Fitting a helical minibinder to a POTRA domain-containing protein from Proteus

A surface that mixes greasy and charged side chains poses a double problem: a partner must shield the hydrocarbon from water without stranding the charges. The site considered here, on a POTRA domain-containing protein from Proteus, sets a stretch rich in leucine and phenylalanine near glutamate, lysine and arginine. All structures are computed, and every binding outcome is a prediction drawn from their interfaces, not a measurement.

The target sequence is: MHKFKKIHLFCFVLLLFSKNSFSLNNESVNNNCFLINKIDLIGSNLLDYRSKSKIISPYLQQCLTSNKIKKIAELITHNYIKKGYVTSQAIIEEQEISNHKLVIKIIEGRIKDISINGVSSRLVDIIFPSFKGAILNLRELEHGLEQLNRLTTSQYTLDIKPSDSVGYSSIFIVQNNKKLLLKIN

The starting binder, a 64-residue helical protein, is: MSEMEELFFLYYEFQQKLKEVKTREEKEALYEKYKASVYKVLGGEFTDDAKEYFKELEKKLFGN

Predicted starting complex, target first:
Amino acid sequence: MHKFKKIHLFCFVLLLFSKNSFSLNNESVNNNCFLINKIDLIGSNLLDYRSKSKIISPYLQQCLTSNKIKKIAELITHNYIKKGYVTSQAIIEEQEISNHKLVIKIIEGRIKDISINGVSSRLVDIIFPSFKGAILNLRELEHGLEQLNRLTTSQYTLDIKPSDSVGYSSIFIVQNNKKLLLKIN
Amino acid sequence: MSEMEELFFLYYEFQQKLKEVKTREEKEALYEKYKASVYKVLGGEFTDDAKEYFKELEKKLFGN
């Protein structure tokens, strides 16, 4: 049953998205919109050019309200999460829009460390090779968790917690000894 | 999109909207909508872990 994975991950979610204030300086255009001719995505290594263009192009050459600008960041973040990059997000930092250019910063969330209760560090390295420092992808973590559960005949769950660094998460994998009736062939 | 991916996105949306609320009544409404959305994604049941999560969130949001 996957409810324990959902619950542990869910308990962690509050701490992953650090506080960031969204603030834009107004141009002299009435009705609180900003003329935007170019949108730069900074730090986006995982999105290909076509994905970036599909999200951005509908918003170019327009006067964009603050709500529409936030929608762009939301769409980018959704695209990351939809692909398993659940700790990645788009951030719009305080900036001047005087040259009709909007800068959106992308934080591609990374793994600080992985620990597994009751399992040797050697097995951790076999299941999750080179994961420390890599961009966090939930599907890759879940695949490794499935391998661990097969090898140990146990039920492990994921718990993703913030680290002391923005953009980095610590992965805690906890053994659940209640693998009762679901293990019967 | 998996259920877990959907939960991460619901949390992201909640956090963004939370920055925009100005009154306690708005914050309470947003929180209840978020909680209801999570409840639906989980299939209409909270486990003990989900109950504890929302208990902690209420403390952070409302100072209980």
């Amino acid at each position: 049953m996957h409810k324990f994975k959902k619950i542990h991950l869910f308990c962690f979610v509050l701490l992953l998205f650090s506080k960031n204030s969204f603030s834009l300086n107004n141009e002299s255009v009435n009705n609180n919109c900003f003329l935007i001719n170019k949108i730069d995505l900074i730090g986006s290594n995982l999105l290909d050019y076509r994905s970036k263009s599909k999200i951005i192009s509908p918003y170019l050459q327009q006067c964009l309200t603050s709500n529409k600008i936030k929608k762009i960041a939301e769409l980018i973040t959704h695209n990351y999460i939809k692909k398993g990059y659940v700790t990645s997000q788009a951030i719009i930092e305080e900036q001047e829009i005087s040259n009709h250019k909007l800068v959106i910063k992308i934080i591609e969330g990374r793994i600080k460390d992985i620990s597994i209760n009751g399992v040797s560090s050697r097995l951790v390295d076999i299941i999750f090779p080179s994961f420390k420092g890599a961009i966090l992808n939930l599907r890759e973590l879940e695949h490794g968790l499935e391998q661990l559960n097969r090898l140990t005949t146990s039920q492990y769950t994921l718990d993703i917690k913030p680290s002391d660094s923005v953009g980095y998460s610590s992965i805690f994998i906890v053994q659940n000894n209640k693998k009762l009736l679901l293990k019967i062939n | 999109m998996s259920e877990m991916e959907e939960l991460f996105f619901l949390y992201y949306e909640f956090q963004q909207k939370l920055k925009e609320v100005k009154t306690r009544e708005e914050k309470e409404a947003l929180y209840e909508k978020y909680k209801a959305s999570v409840y639906k994604v989980l299939g209409g049941e909270f486990t003990d872990d989900a109950k504890e999560y929302f208990k902690e969130l209420e403390k952070k949001l409302f100072g209980n």

The binder's first helix makes most of the initial contacts, reaching from the target's hydrophobic N-terminal stretch to its helix bearing Glu74, Thr77, His78 and Ile81. The binder's third helix also meets the N-terminal stretch. Each mutant is made from the current lead, initially this design, and compared with it.

Assuming the binder acquires Y12N and Y53F, the complex is predicted to be far less stable. Binder Tyr12 packs against target Glu74 and Thr77 and hydrogen-bonds to the latter, while binder Tyr53 rests on target Phe10 and Cys11. The mutant cannot be placed reliably. Asparagine may be too short to stand in for the ring, but the hydroxyl lost at position 53 could also matter.

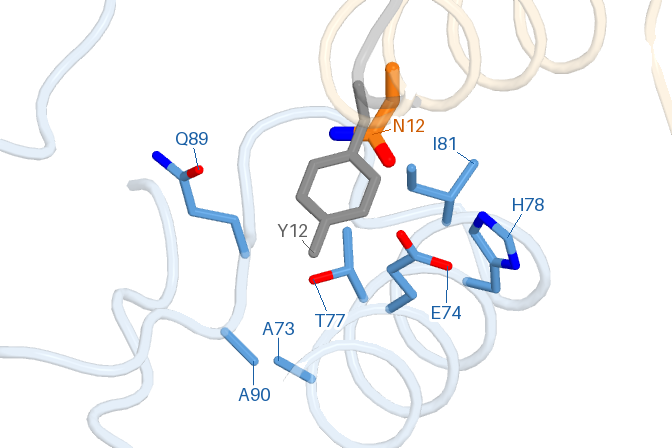
Y12N near target Glu74, Thr77 and Gln89, with the old side chain gray, the new one orange and target residues blue. Only one of the repeated predictions is pictured each time, with dashes for its possible hydrogen bonds; the description keeps to bonds found in a majority of the models.

Under D49S and Y53L, both in the third helix, predicted binding is impaired. Binder Asp49 lies against target Ile7, whereas serine only grazes target Leu9 and Phe10. Leucine at 53 keeps no steady contact, and the binder shifts. The smaller side chains probably leave this helix with too little grip.

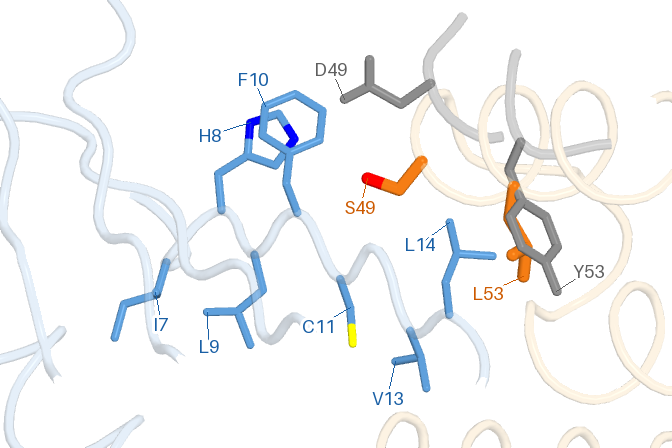
D49S and Y53L near target Ile7, Leu9, Phe10 and Cys11.

The computed effect of E13L and Q15K, in the first helix, is positive for binding. Binder Glu13 sits close to the like charge of target Glu74, and leucine replaces that repulsion with packing, a plausible source of the gain. Position 15 merely brushes the target, at Leu14 before and Leu16 after. As the pose shifts, binder Tyr12 gains target Gln89 and binder Phe9 loses target Glu74. This mutant becomes the current lead.

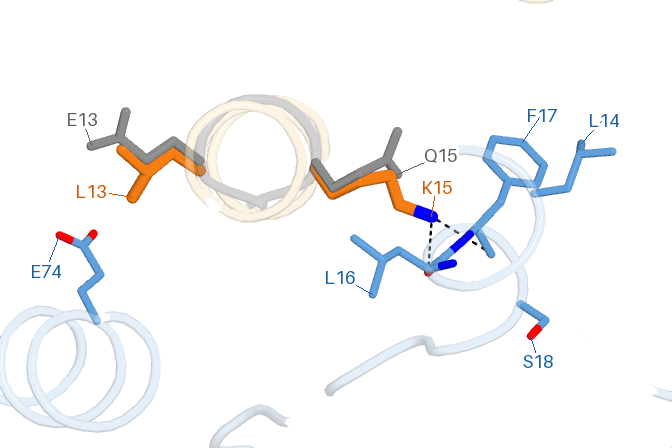
E13L and Q15K near target Leu14, Leu16 and Glu74.

The L7M and F9K mutant is expected to bind much more weakly than the current lead. Binder Leu7 only skims target Leu9, but binder Phe9 packs on target His78 and Ile81. The mutant docks differently, with Met7 on target Leu148, Leu151 and Thr152, and Lys9 on target Leu123. Exchanging a packed ring for a charge may make the original site untenable.

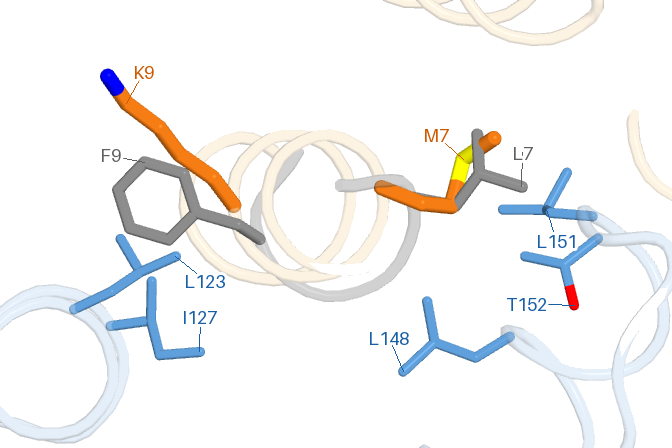
L7M and F9K near target Leu123, Leu148, Leu151 and Thr152, with the old binder laid onto the new pose.

With F8Y and K60D, the modelled complex is about as stable as before. In the first helix, tyrosine keeps the contact of binder Phe8 with target Val86 but not that with Phe12. In the third, Lys60 has no steady partner and aspartate just reaches target Val13. The added hydroxyl appears tolerated, but the lead stays unchanged.

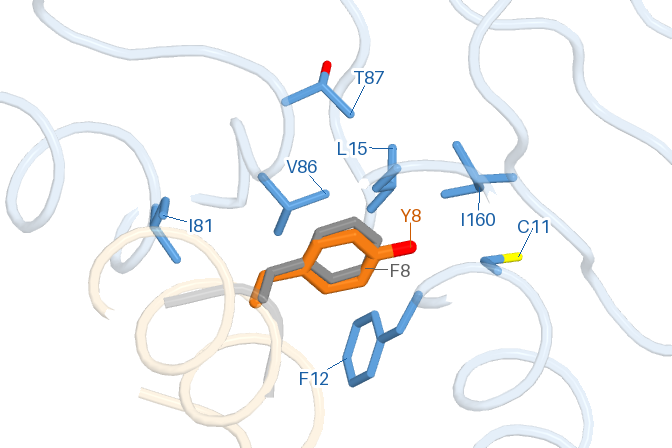
F8Y near target Phe12, Leu15 and Val86.

Predicted binding under E3G and E5D is severely impaired. Binder Glu3 has no steady contact, whereas binder Glu5 packs on target Gly84 and Val86 and forms a salt bridge with target Arg139. No dependable pose emerges for the mutant. Aspartate may fall short of the arginine, and glycine may loosen the start of the helix; the two effects cannot be separated.

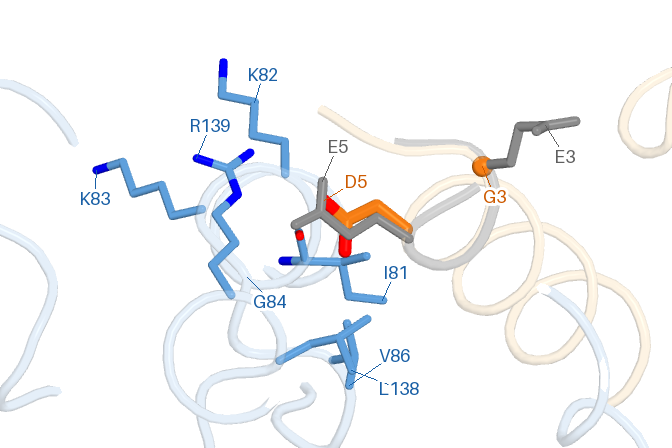
E3G and E5D near target Gly84, Val86 and Arg139, with the mutant laid onto the earlier pose.

For F8R and F9E, the computed outcome is strongly negative. The binder's adjacent rings cover target Phe12 and Val86, and His78 and Ile81, respectively, and the mutant has no convincing placement. Charges are costly to strip of water, which probably makes them poor substitutes on this largely nonpolar surface.

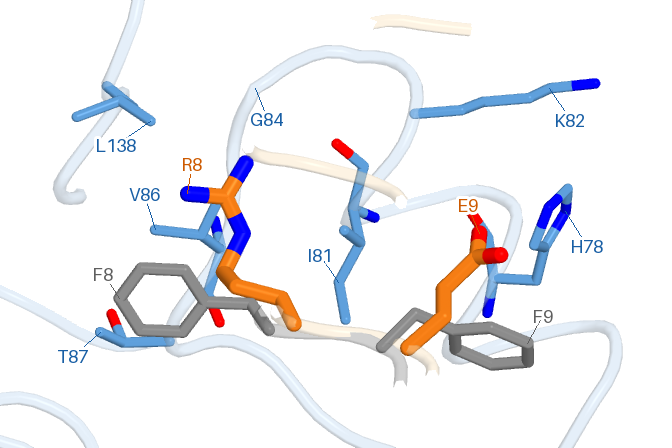
F8R and F9E near target His78, Ile81 and Val86, with the mutant laid onto the earlier pose.

The K19L and E20D mutant, altered at the far end of the first helix, is predicted to bind more tightly. Binder Lys19 hardly touches target Lys19 and Asn20, while leucine settles against target Ser21. Aspartate retains the salt bridge from binder position 20 to target Lys70. New packing and the removal of a charge near a like charge may both help. This mutant is now the current lead.

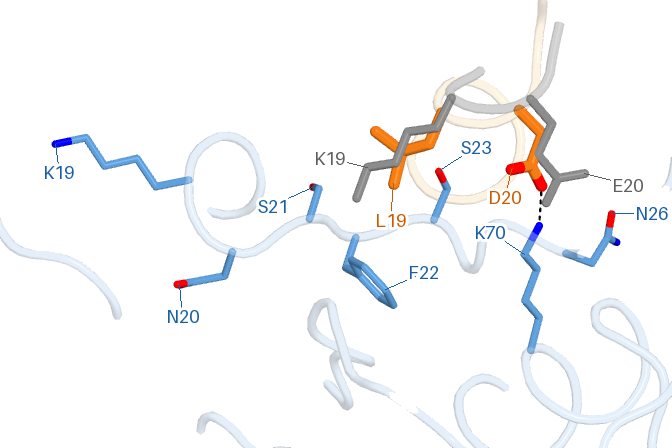
K19L and E20D near target Lys19, Asn20, Ser21 and Lys70.

If the binder takes on K15Q and D49E, the complex should be about equally stable in the model. Either residue at binder position 15 only grazes the target. Binder Asp49 hydrogen-bonds to target His8; glutamate instead packs on His8 and Lys6 and forms a salt bridge with that lysine. The pose shifts and binder Glu5 leaves target Ile81. Gains and losses seem to cancel, and neither mutation is kept.

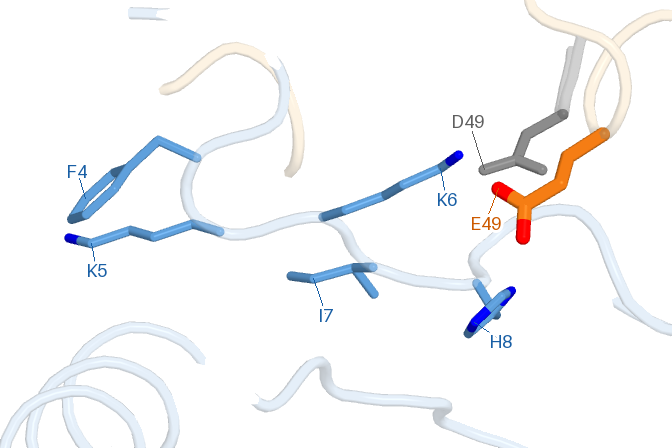
D49E near target Lys6, Ile7 and His8.

Under F9Y, Y11M and L57V, predicted binding is improved. Binder Tyr9 preserves the ring's packing on target His78 and Ile81 and adds a hydrogen bond to the backbone of target Glu74. Binder positions 11 and 57 both leave target Leu14 as the pose shifts: flexible Met11 lies on target Phe12, Leu15 and Leu16, and Val57 on Leu16 and Phe17. Binder Met4 and Leu7 gain target Phe12, and binder Phe8 gains target Leu15, although binder Glu5 loses target Ile81. Broader hydrophobic burial and the new hydrogen bond may share the credit. All three mutations pass into the current lead.

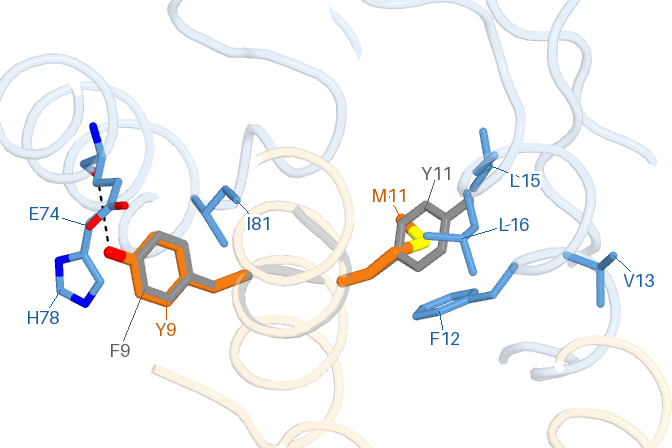
F9Y and Y11M near target Phe12, Leu15, Leu16, Glu74 and His78.

The computed result for L30A and S37Q is essentially flat. Both lie in the binder's second helix, with no steady target contact before or after, and the lead is retained.

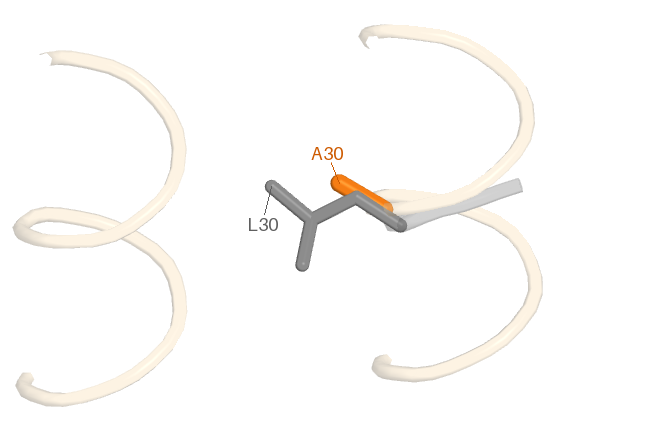
L30A, with no target residue close enough to be drawn.

The K33E and S37Q mutant is expected to bind about as well as the current lead. These second-helix positions also stay clear of the target, which probably explains why even a charge reversal passes unnoticed. Neither mutation is adopted.

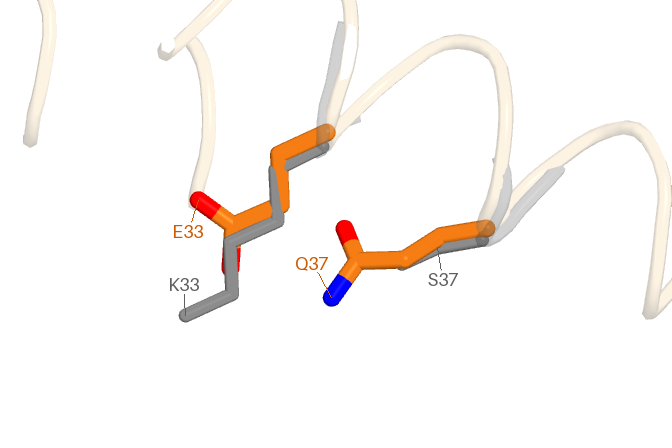
K33E and S37Q, with no target residue close enough to be drawn.

Assuming the binder acquires Q16N, V21A and E56A, predicted stability is little changed. Binder position 16 loses a faint touch on target Asn20 and Gln89, and loop position 21 has no steady contact either way. Alanine at 56 still packs on target Phe10 and Val13, suggesting that the carboxylate is dispensable. The lead stands.

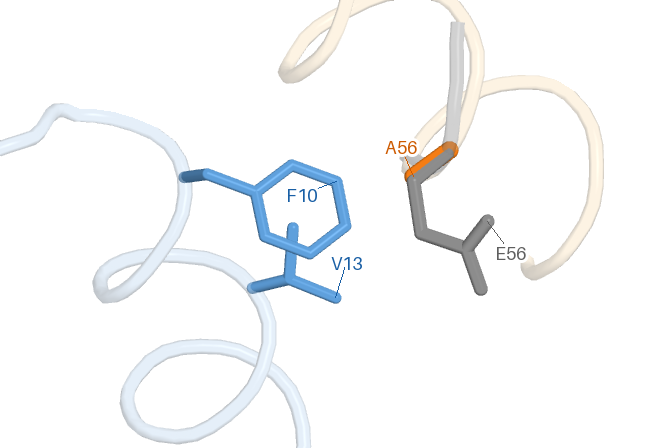
E56A near target Phe10 and Val13.

Modelled binding under M4Y, Y9L and F14T is greatly impaired. In the lead, binder Met4 fits against target Ile7, Phe12 and Leu138, binder Tyr9 supplies its packing and backbone hydrogen bond, and binder Phe14 covers target Leu16. The mutant finds no reliable pose. Crowding at 4, loss of the ring and hydroxyl at 9, and a smaller, more polar residue at 14 are all possible causes.

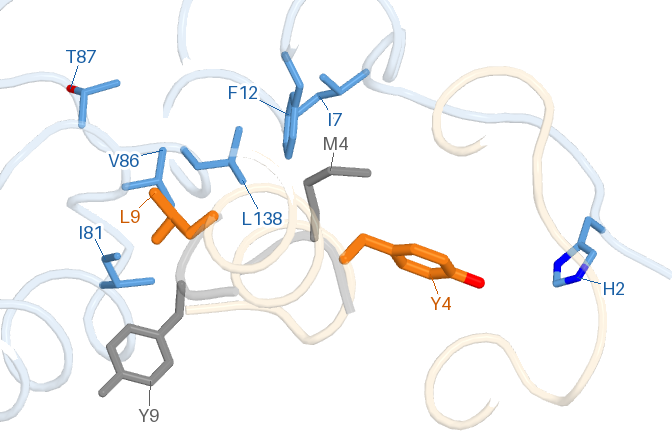
M4Y and Y9L near target Ile7, Phe12, Ile81 and Leu138, with the mutant laid onto the earlier pose.

For L13F, L19Y and A50I, the computed outcome is sharply negative. Binder position 13 still packs on target Glu74, and position 19 keeps target Ser21 but loses Phe22. Binder position 50 trades a graze of target Leu9 for packing on Phe10. In the shifted pose, binder Lys17 gains a salt bridge to target Glu74 and binder Leu7 moves from target Phe12 to Phe10, while binder Met4 loses target Phe12 and Leu138. The extra bulk may pry the helix from its seat, though the contacts do not fully explain so large a loss.

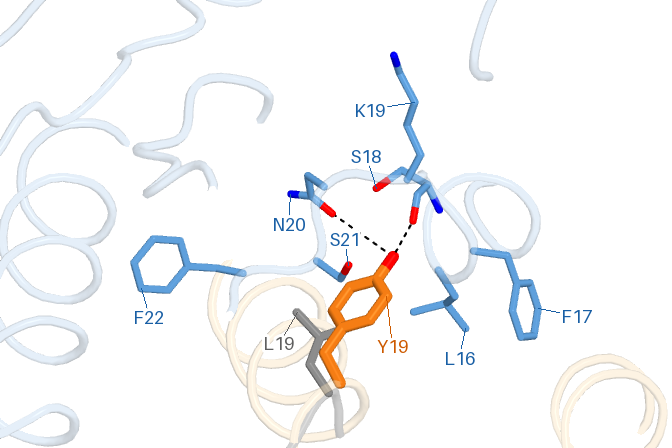
L19Y near target Asn20, Ser21 and Phe22.

The best design overall carries F9Y, Y11M, E13L, Q15K, K19L, E20D and L57V. It has a confidently modelled interface and is predicted to bind far better than the starting binder.

Its sequence is: MSEMEELFYLMYLFKQKLLDVKTREEKEALYEKYKASVYKVLGGEFTDDAKEYFKEVEKKLFGN

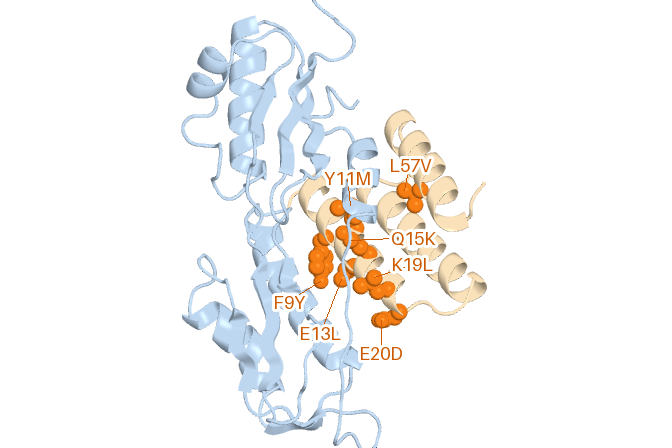
The final complex, with the target pale blue, the binder pale orange and side chains that differ from the start as orange spheres.

The predictions favor a binder whose first helix lays nonpolar Met4, Leu7, Phe8, Met11 and Phe14 over target Phe12, Leu15 and Leu16, supported from the third helix by Tyr53 and Val57. They favor aromatic rings at binder positions 8, 9 and 12, with hydroxyls at the last two for the backbone of target Glu74 and for target Thr77. Leucine suits binder positions 13 and 19, while acids at binder positions 5, 20 and 49 meet target Arg139, Lys70 and Lys5. The second-helix positions tried matter little. Since mutations come in groups, individual roles remain inferences, but the predictions argue against an acid facing target Glu74, charges in place of packed rings, shrinking the contacting aromatics, and enlarging several fitted side chains at once.